Engineer: The target is an ArsR family transcriptional regulator from Archaea, and the binder is an antibody Fv.

Target sequence: MSRKHRKTYREIRQLILDAFDSGERTVNDIAQTTGLTWRTVNLHLIYLLGTQKIEPVFISSYVKIYRKKTEPAKTISGGRR

Starting design, heavy (VH) and light (VL) chains, each numbered sequentially: VH: QVHLEESGGGLVKPGGSLRLSCVASGFDFSEYAMSWIRQAPGKGLEWLSYISSSGYITSNADSMKGRFTISRDNARSSLYLQVHSLRVEDTAVYYCARLPGDGRGSSRPFDHWGQGTLVTVSS VL: QSALTQPPSASGTPGQRVTISCSGSSSNIGRYSVHWYQQLPGTAPKLLIYSNNNRASGVPDRFSGSRSGTSASLAISGLRSEDEADYYCAAQDNGGTKWVFGTGTKVTVL

The predicted pose of the binder on its target:
């Protein structure tokens, strides 16, 4: 009901990153999950690719599939064998 | 070791509200999406709500119709479920469970659950 | 469909093979992997099978899963008394942030 202020670029990028939590995504998948336009999603995917937050899985002229780029494995002290 | 601990259950009258909590330890909470799942006595599992790793995306089961609000505080490694307009049929054990937020399609969903917290709705 | 459909019960004698079906739709099992959970009496569920056919850590190889079309199946070969539990399938639905569980199957070892 309430009107929200416009999202900053940082907020949009985190929203898009969160959409990758559950798997590989096409541009259309991201748009559907986030409610962002295809153009807005593409703009921010370029940034996320360039900053190595995401990586391509499959790229063609018709479909582009991306996923989160994972950090190297970490040792969790106190919680591991 | 991975641990999830629910709290905030109890006896509530119909029409009442509760705030359920789930405290996580033994893993990086901010890397995981989370869900609430409930089980009425003698019944099956019912998924209720999902929240993404940073909290920007939430989703609820259609049957909840905005009565339940999921939230998280990553600084406190805590997950919450605000439940409103409680009814007798909301009587259940409420579980929190984690979902990997790493974007790998073969990840292990709901691989760790809390012990559950009982909510009893009775006049 | 608010839940994936499972038979309410299944039974066998020790050493037998028991199968549990899980029926969904194109919006869930038809698009997303199926996962299985075992719930022993009085305990929280635990992950048994993930991504259709992968066993979780510590799960014996007599448990196996499969998925075809809009349905999935869990098989327990060499049934043992400790397998007596409730079993639930689960899958993502509608774009991946919604989830659905099966109705549950009580396995009884005769």
């Amino acid at each position: 009901m309430s009107r929200k202020h416009r999202k900053t670029y940082r907020e949009i990028r985190q929203l898009i990153l969160d959409a990758f939590d559950s798997g590989e995504r096409t541009v259309n998948d991201i748009a559907q999950t986030t409610g962002l336009t295809w153009r807005t999603v593409n703009l921010h995917l370029i940034y996320l690719l360039g900053t190595q937050k995401i990586e391509p899985v499959f790229i063609s002229s018709y479909v582009k599939i991306y996923r989160k780029k994972t950090e190297p494995a970490k040792t969790i002290s106190g919680g591991r064998r | 070791q991975v641990h999830l601990e629910e709290s905030g259950g109890g006896l509530v009258k119909p029409g009442g509200s509760l705030r359920l909590s789930c405290v996580a330890s033994g893993f990086d909470f901010s890397e995981y999406a989370m869900s609430w799942i409930r089980q009425a006595p003698g019944k099956g599992l019912e998924w209720l709500s999902y929240i993404s790793s940073s909290g920007y995306i939430t989703s609820n089961a259609d049957s909840m119709k905005g009565r339940f609000t999921i939230s998280r505080d990553n600084a406190r490694s805590s997950l919450y479920l605000q439940v409103h307009s409680l009814r007798v049929e909301d009587t259940a054990v409420y579980y929190c469970a984690r979902l990997p937020g790493d974007g790998r399609g073969s990840s292990r969903p709901f691989d760790h659950w809390g012990q559950g917290t009982l909510v009893t709705v009775s006049s | 469909q608010s839940a994936l459909t499972q038979p309410p019960s299944a039974s066998g004698t020790p050493g037998q093979r028991v199968t549990i079906s899980c029926s969904g739709s194109s919006s869930n099992i038809g698009r997303y992997s199926v996962h299985w959970y075992q719930q022993l009496p009085g305990t929280a569920p635990k992950l048994l099978i993930y991504s259709n056919n992968n066993r979780a850590s510590g799960v014996p190889d007599r448990f196996s899963g499969s998925r075809s079309g809009t349905s999935a199946s869990l098989a327990i070969s060499g049934l043992r008394s400790e397998d007596e539990a409730d079993y639930y399938c689960a899958a993502q639905d509608n774009g991946g942030t919604k989830w659905v569980f099966g109705t549950g199957t009580k396995v009884t070892v005769l």

Analyst: Every structure and every verdict on binding here comes from computation, not from a measurement.

Engineer: The first mutant combines heavy S54T in CDR-H2 with D102Y and R104E in CDR-H3. How does it fare?

Analyst: It is expected to be a much weaker binder, so the starting design remains the template. There, heavy S54 hydrogen-bonds to target Q14 and D18, heavy R104 forms a salt bridge with target E55, and D102 makes only light contact. The mutant has no reliable modelled pose. R104E probably hurts by putting a negative charge near E55, but the three effects can't be separated.

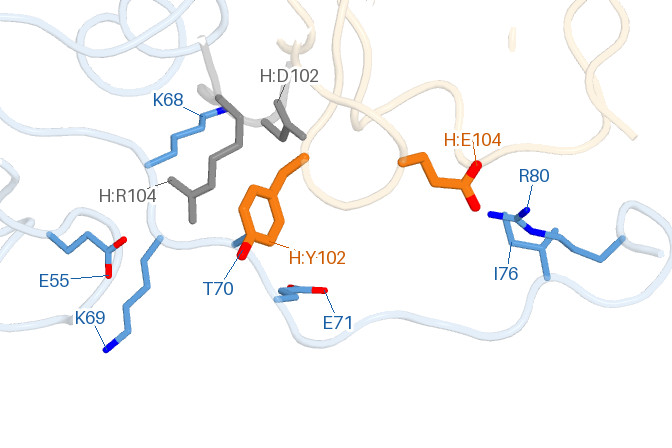
Heavy R104E and D102Y, laid onto the earlier pose, near target E55, K68 and T70; old side chains are gray, new ones orange and target residues blue. Here and below, any dashes link polar atoms that lie close in one sampled model; the text follows the consensus of the predictions, so the two can differ.

Engineer: Next, two CDR-H2 substitutions, heavy Y50R + S54K.

Analyst: Computed binding goes down sharply, and the template stays. Heavy Y50 only grazes target D21, while S54 bonds to Q14 and D18. Positive charges near these acidic residues look attractive on paper, yet the model settles on no dependable pose. The contacts don't explain why.

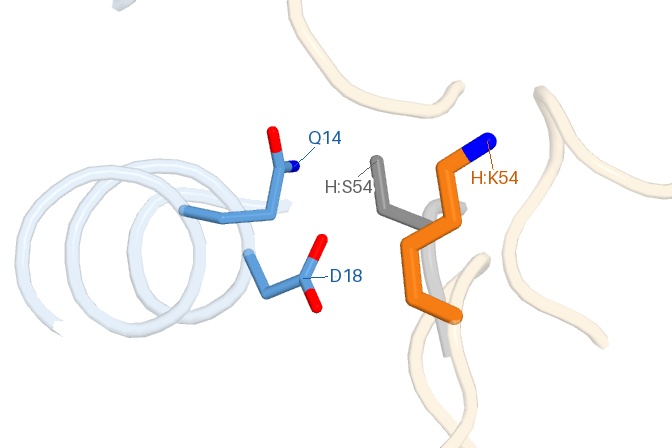
Heavy S54K near target Q14 and D18.

Engineer: What about heavy F27Y in CDR-H1 with S54D in CDR-H2?

Analyst: This pair is predicted to be very harmful, and the template is unchanged. Heavy F27 has no steady contact with the target. Heavy S54 sits against target D18, so aspartate there likely brings repulsion between like charges. Charge can't be the whole story, since S54K also appears in a failing mutant.

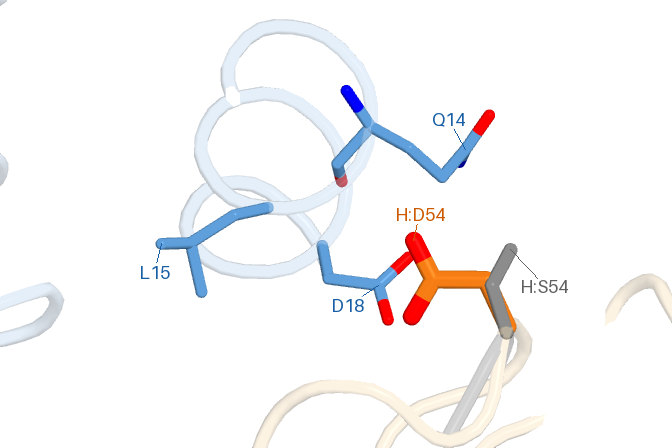
Heavy S54D, laid onto the earlier pose, near target Q14, L15 and D18.

Engineer: And neighbouring heavy S53N + S54K?

Analyst: It underperforms in silico by a wide margin, so the template holds. Heavy S53 bonds to target D21 through both its backbone and its side chain, next to S54 with its Q14 and D18 bonds. With no trustworthy pose for the mutant, the fate of those bonds is unknown. Lysine at 54 has now failed in two different pairings.

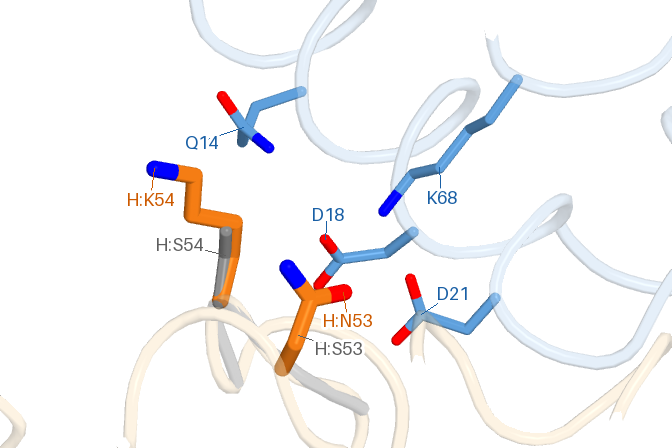
Heavy S54K and S53N, laid onto the earlier pose, near target Q14, D18 and D21.

Engineer: Now heavy Y50D + Y56F, again in CDR-H2.

Analyst: The mutant is predicted to diminish binding greatly, and the template stands. Heavy Y56 packs on target Q14, L15 and D18, and its backbone bonds to D18. Phenylalanine keeps the aromatic ring and loses only the hydroxyl, so the listed contacts don't account for so large a drop. Y50D may contribute, but the model gives no clear pose to judge by.

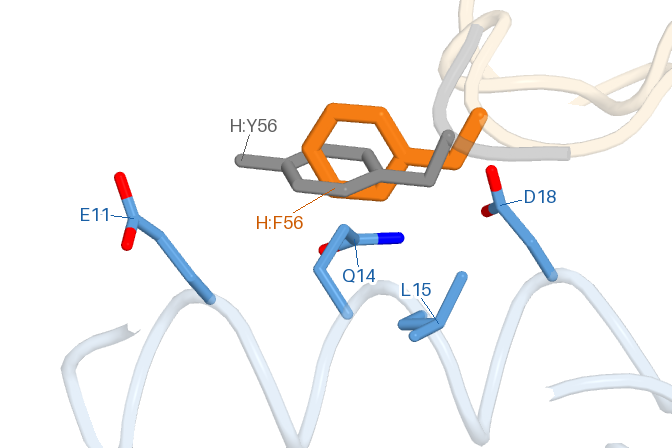
Heavy Y56F near target E11, Q14, L15 and D18.

Engineer: Then heavy S53T + G55F, both in CDR-H2.

Analyst: This mutant outperforms the template in silico and replaces it. Heavy T53 keeps both bonds to target D21, packs on it and adds a bond to D18. Threonine's extra methyl group probably helps that packing. At 55, the bond to D18 comes from the binder's backbone and survives the change to phenylalanine. How the gain divides between the two is unknown.

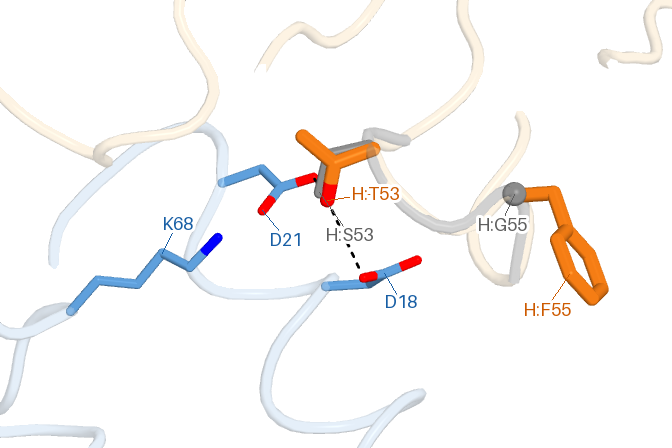
Heavy S53T and G55F near target D18, D21 and K68.

Engineer: On that new template, try heavy S54Q in CDR-H2 with G103V and R104H in CDR-H3.

Analyst: Computed binding falls steeply, and the substitutions are dropped. Heavy Q54 still packs on target Q14 and D18 but loses its side-chain bonds. V103 loses the backbone bond to D21. H104 gives up the salt bridge with E55 for a bond to R67, probably because histidine carries less positive charge than arginine. The pose shifts, and new contacts elsewhere, including light R31 with target D29, don't make up the difference.

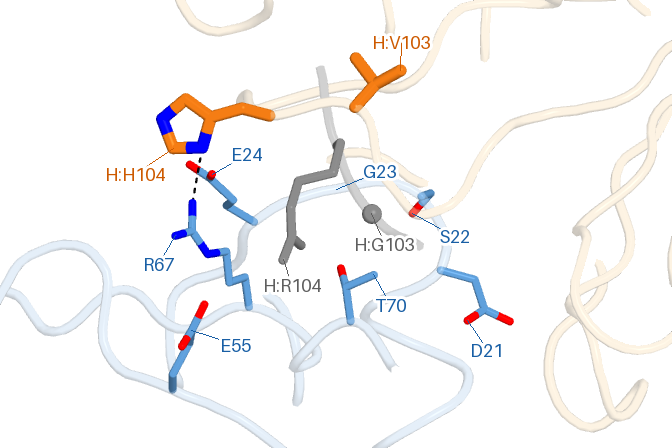
Heavy R104H and G103V near target D21, E55, R67 and T70.

Engineer: Next is heavy Y56I in CDR-H2 with D102N in CDR-H3.

Analyst: It is expected to be a far weaker binder, so the template remains. Heavy Y56 packs across target E11, Q14, L15 and D18, whereas D102 only skims D21 and K68. Isoleucine lacks the aromatic ring, which may cost some of that packing. No firm pose emerges, and D102N could share the blame.

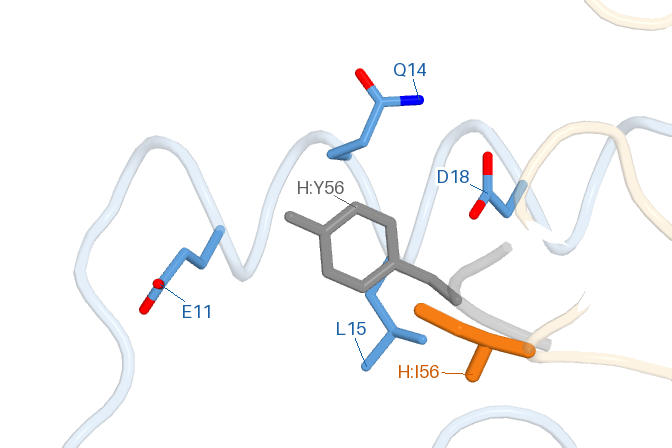
Heavy Y56I near target E11, Q14, L15 and D18.

Engineer: How about heavy S54T with D102G?

Analyst: The pair is predicted to be severely harmful and isn't kept. Heavy T54 still bonds to target D18 but loses its contacts with Q14, while G102 touches only K68, and lightly. The pose also shifts, costing the D18 bond from F55, the D21 bond from G103 and R104's salt bridge with E55. New light-chain contacts with D29 and R25 appear, but the balance is poor.

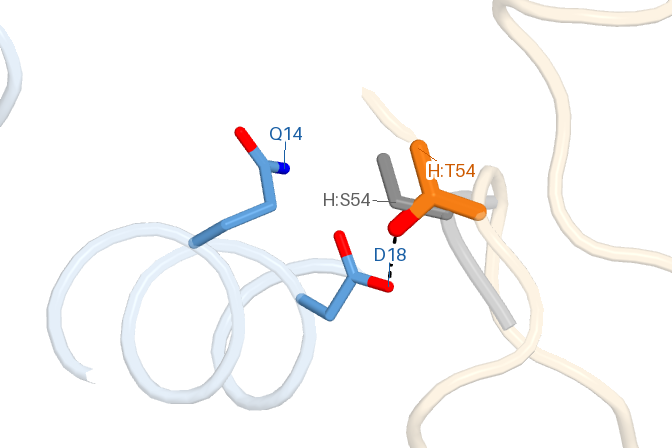
Heavy S54T near target Q14 and D18.

Engineer: Two neighbours in CDR-H3, then: heavy D102Y + G103S.

Analyst: In silico it underperforms badly, leaving the template as it was. Heavy Y102 does find partners, with a backbone bond to target D21 and packing on G23 and R67. S103, however, merely brushes T70, and the shifted pose loses the bonds from G101 and R104 to K68. The larger tyrosine may be what displaces the loop, though G103S changes alongside it.

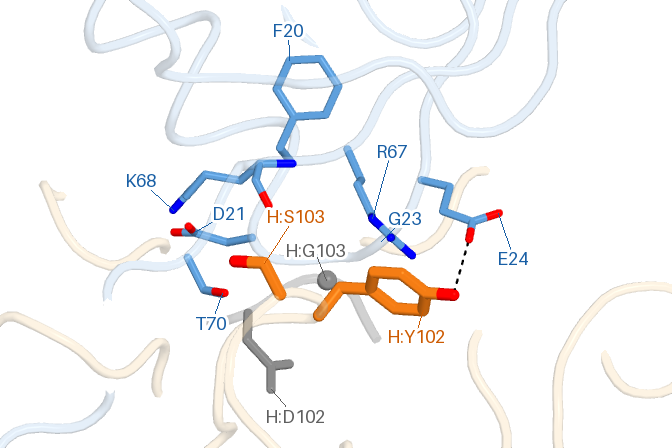
Heavy D102Y and G103S near target D21, G23, R67, K68 and T70.

Engineer: Heavy Y50F + Y56F removes two hydroxyls in CDR-H2. Does that matter?

Analyst: Computed binding goes down heavily, and the template holds. Heavy Y50 makes only faint contact with target D21 and S22, while Y56 packs on E11, Q14, L15 and D18. Both rings remain, so the drop suggests that the hydroxyls matter in some way the contacts don't show. The mutant's pose is too uncertain to say more.

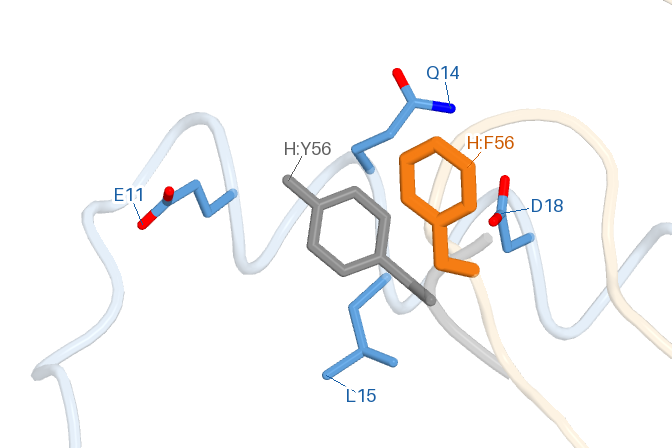
Heavy Y56F, laid onto the earlier pose, near target E11, Q14, L15 and D18.

Engineer: Let's look at heavy Y50Q + I57K, also in CDR-H2.

Analyst: This one is predicted to be highly damaging, so neither substitution is adopted. Heavy I57 packs on target L15, D18, A19 and T33. Lysine's charge probably suits the nonpolar L15 and A19 poorly. The model finds no convincing pose, and Y50Q may add to the loss.

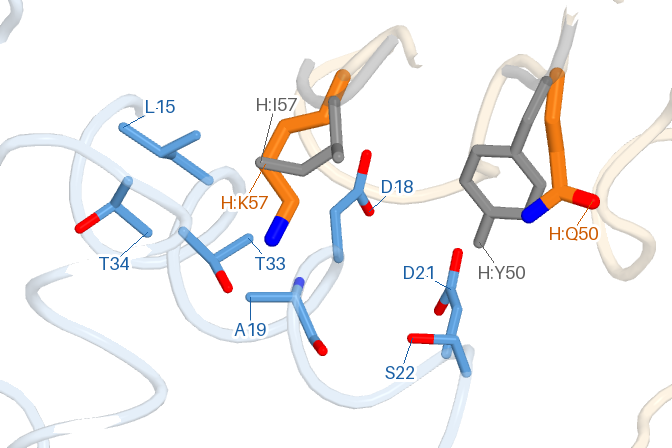
Heavy I57K and Y50Q, laid onto the earlier pose, near target L15, D18, A19, D21 and T33.

Engineer: What of heavy F55L in CDR-H2 with G101V in CDR-H3?

Analyst: It is expected to be a much weaker binder, and the template is retained. Heavy L55 loses its backbone bond to target D18, and V101 trades its backbone bond to K68 for packing on D21. Also gone are T53's bond to D18, G103's to D21 and R104's salt bridge with E55. Valine's added bulk may disturb the loop, but F55L can't be excluded as a cause.

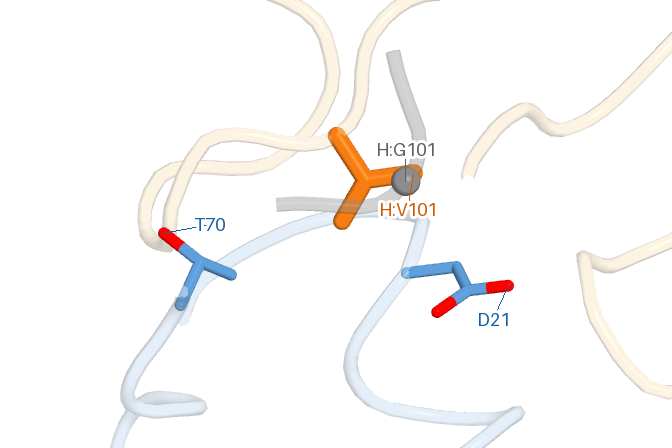
Heavy G101V near target D21 and T70, with the old binder laid onto the new pose.

Engineer: Now heavy S54Y + F55G in CDR-H2, plus light T97E in CDR-L3.

Analyst: The mutant is predicted to boost binding and becomes the template. Heavy Y54 gives up serine's side-chain bonds but packs on target Q14 and D18, while its backbone bond to D18 persists. G55 keeps its own backbone bond to D18. Light E97 gains a bond to target S22 and a salt bridge with R25, a natural match of opposite charges. No single substitution can claim the gain.

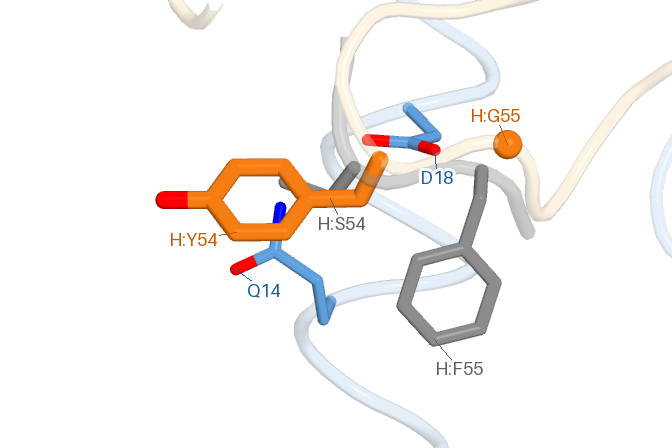
Heavy S54Y and F55G near target Q14 and D18.

Engineer: From there, heavy G103Y + D111E, both in CDR-H3?

Analyst: It is expected to be a stronger binder and takes over as the template. Heavy G103 only grazes the target, whereas Y103 packs on S22 and forms a backbone bond with D21. Tyrosine's larger surface likely favors that packing. Heavy D102 also gains a bond to T70. Position 111 has no steady target contact before or after, so its share is unclear.

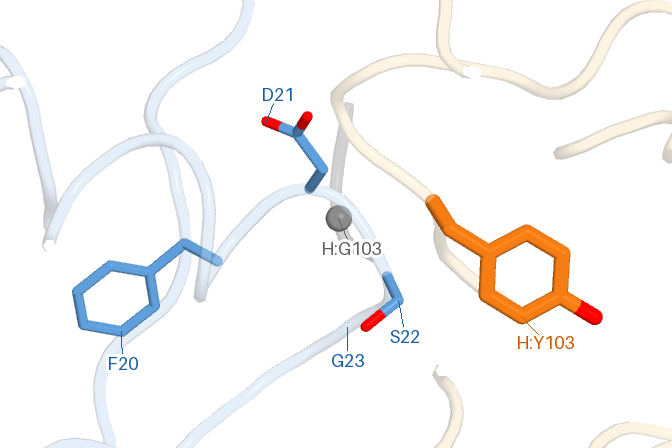
Heavy G103Y near target F20, D21, S22 and G23.

Engineer: Next, heavy Y50T + S52Q in CDR-H2.

Analyst: Computed binding drops dramatically, so the template stands. Heavy S52 packs on target D18 and bonds to it through its side chain. Glutamine is much larger and may not fit the same spot. There is no solid pose to confirm this, and Y50T changes too.

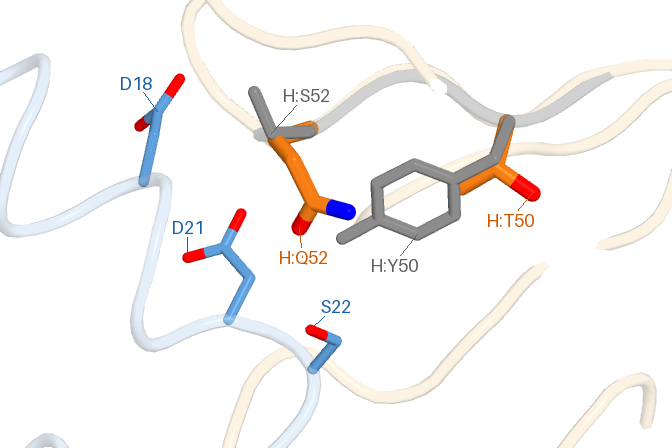
Heavy S52Q and Y50T, laid onto the earlier pose, near target D18, D21 and S22.

Engineer: Consider heavy D102Q in CDR-H3 with light G96R in CDR-L3.

Analyst: The pair is predicted to be harmful, a plain loss rather than a collapse, and is set aside. Heavy Q102 still packs on target K68 but loses its bonds to D21 and T70, gaining one to the backbone of K69. Light R96 packs on S22 and bonds to E24's backbone, yet lies close to R25, where like charges probably repel. The light chain also loses bonds to S22 and R25.

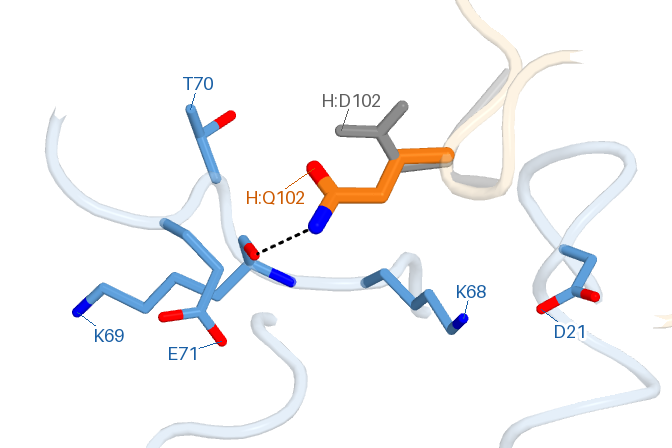
Heavy D102Q near target D21, K68, K69 and T70.

Engineer: And heavy S52T + G55L in CDR-H2?

Analyst: It underperforms in silico by a large margin and isn't carried forward. Heavy S52 bonds to target D18 through its side chain, and G55 does so through its backbone. Both replacements are bulkier, which may crowd this close contact. The mutant has no dependable pose, so the two can't be told apart.

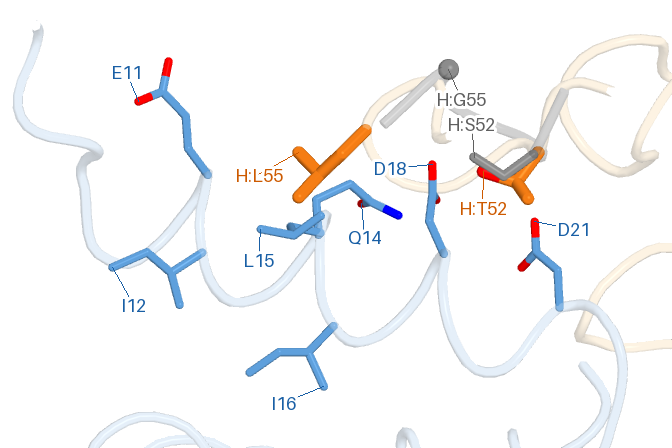
Heavy G55L and S52T, laid onto the earlier pose, near target Q14, L15, D18 and D21.

Engineer: Which design is the overall best?

Analyst: The heavy G103Y + D111E mutant. It is predicted to bind far better than the starting design, from which it differs by heavy S53T, S54Y, G103Y and D111E and light T97E.

Final design: VH: QVHLEESGGGLVKPGGSLRLSCVASGFDFSEYAMSWIRQAPGKGLEWLSYISTYGYITSNADSMKGRFTISRDNARSSLYLQVHSLRVEDTAVYYCARLPGDYRGSSRPFEHWGQGTLVTVSS VL: QSALTQPPSASGTPGQRVTISCSGSSSNIGRYSVHWYQQLPGTAPKLLIYSNNNRASGVPDRFSGSRSGTSASLAISGLRSEDEADYYCAAQDNGGEKWVFGTGTKVTVL

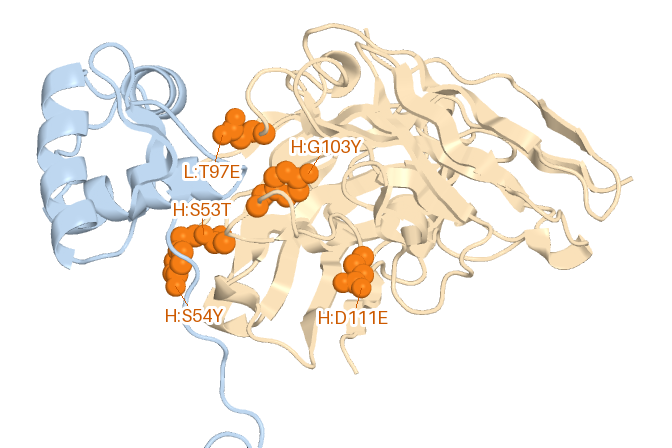
The whole final complex, with the target in pale blue, the binder in pale orange and the side chains that differ from the start as orange spheres.

Engineer: What does this target want from a binder?

Analyst: The predictions favor a CDR-H2 that lies closely against the target helix around Q14, L15 and D18. Heavy S52 should stay small and polar, as both larger replacements sit in failing mutants. Threonine suits 53, beside D18 and D21. At 54, tyrosine is the only replacement found in an improved mutant; T, K, D and Q all appear in failures. Glycine at 55 serves well, phenylalanine is tolerated in one context, and leucine fails twice in company. Tyrosine at 56 and a nonpolar residue at 57 look worth keeping. So does Y50, despite its faint contacts: all five replacements tried there accompany large losses, for reasons the model leaves open.

In CDR-H3, the predictions favor G101, D102 and R104, which reach K68 and T70 in the final design. An acidic or weakly charged residue at 104 looks risky. Position 103 appears to welcome tyrosine, but not valine or serine in the pairings tried.

On the light chain, an acidic residue at 97 suits target R25, while an arginine at 96 is best avoided. Because every mutant combines substitutions, these are leanings for each position, not isolated effects.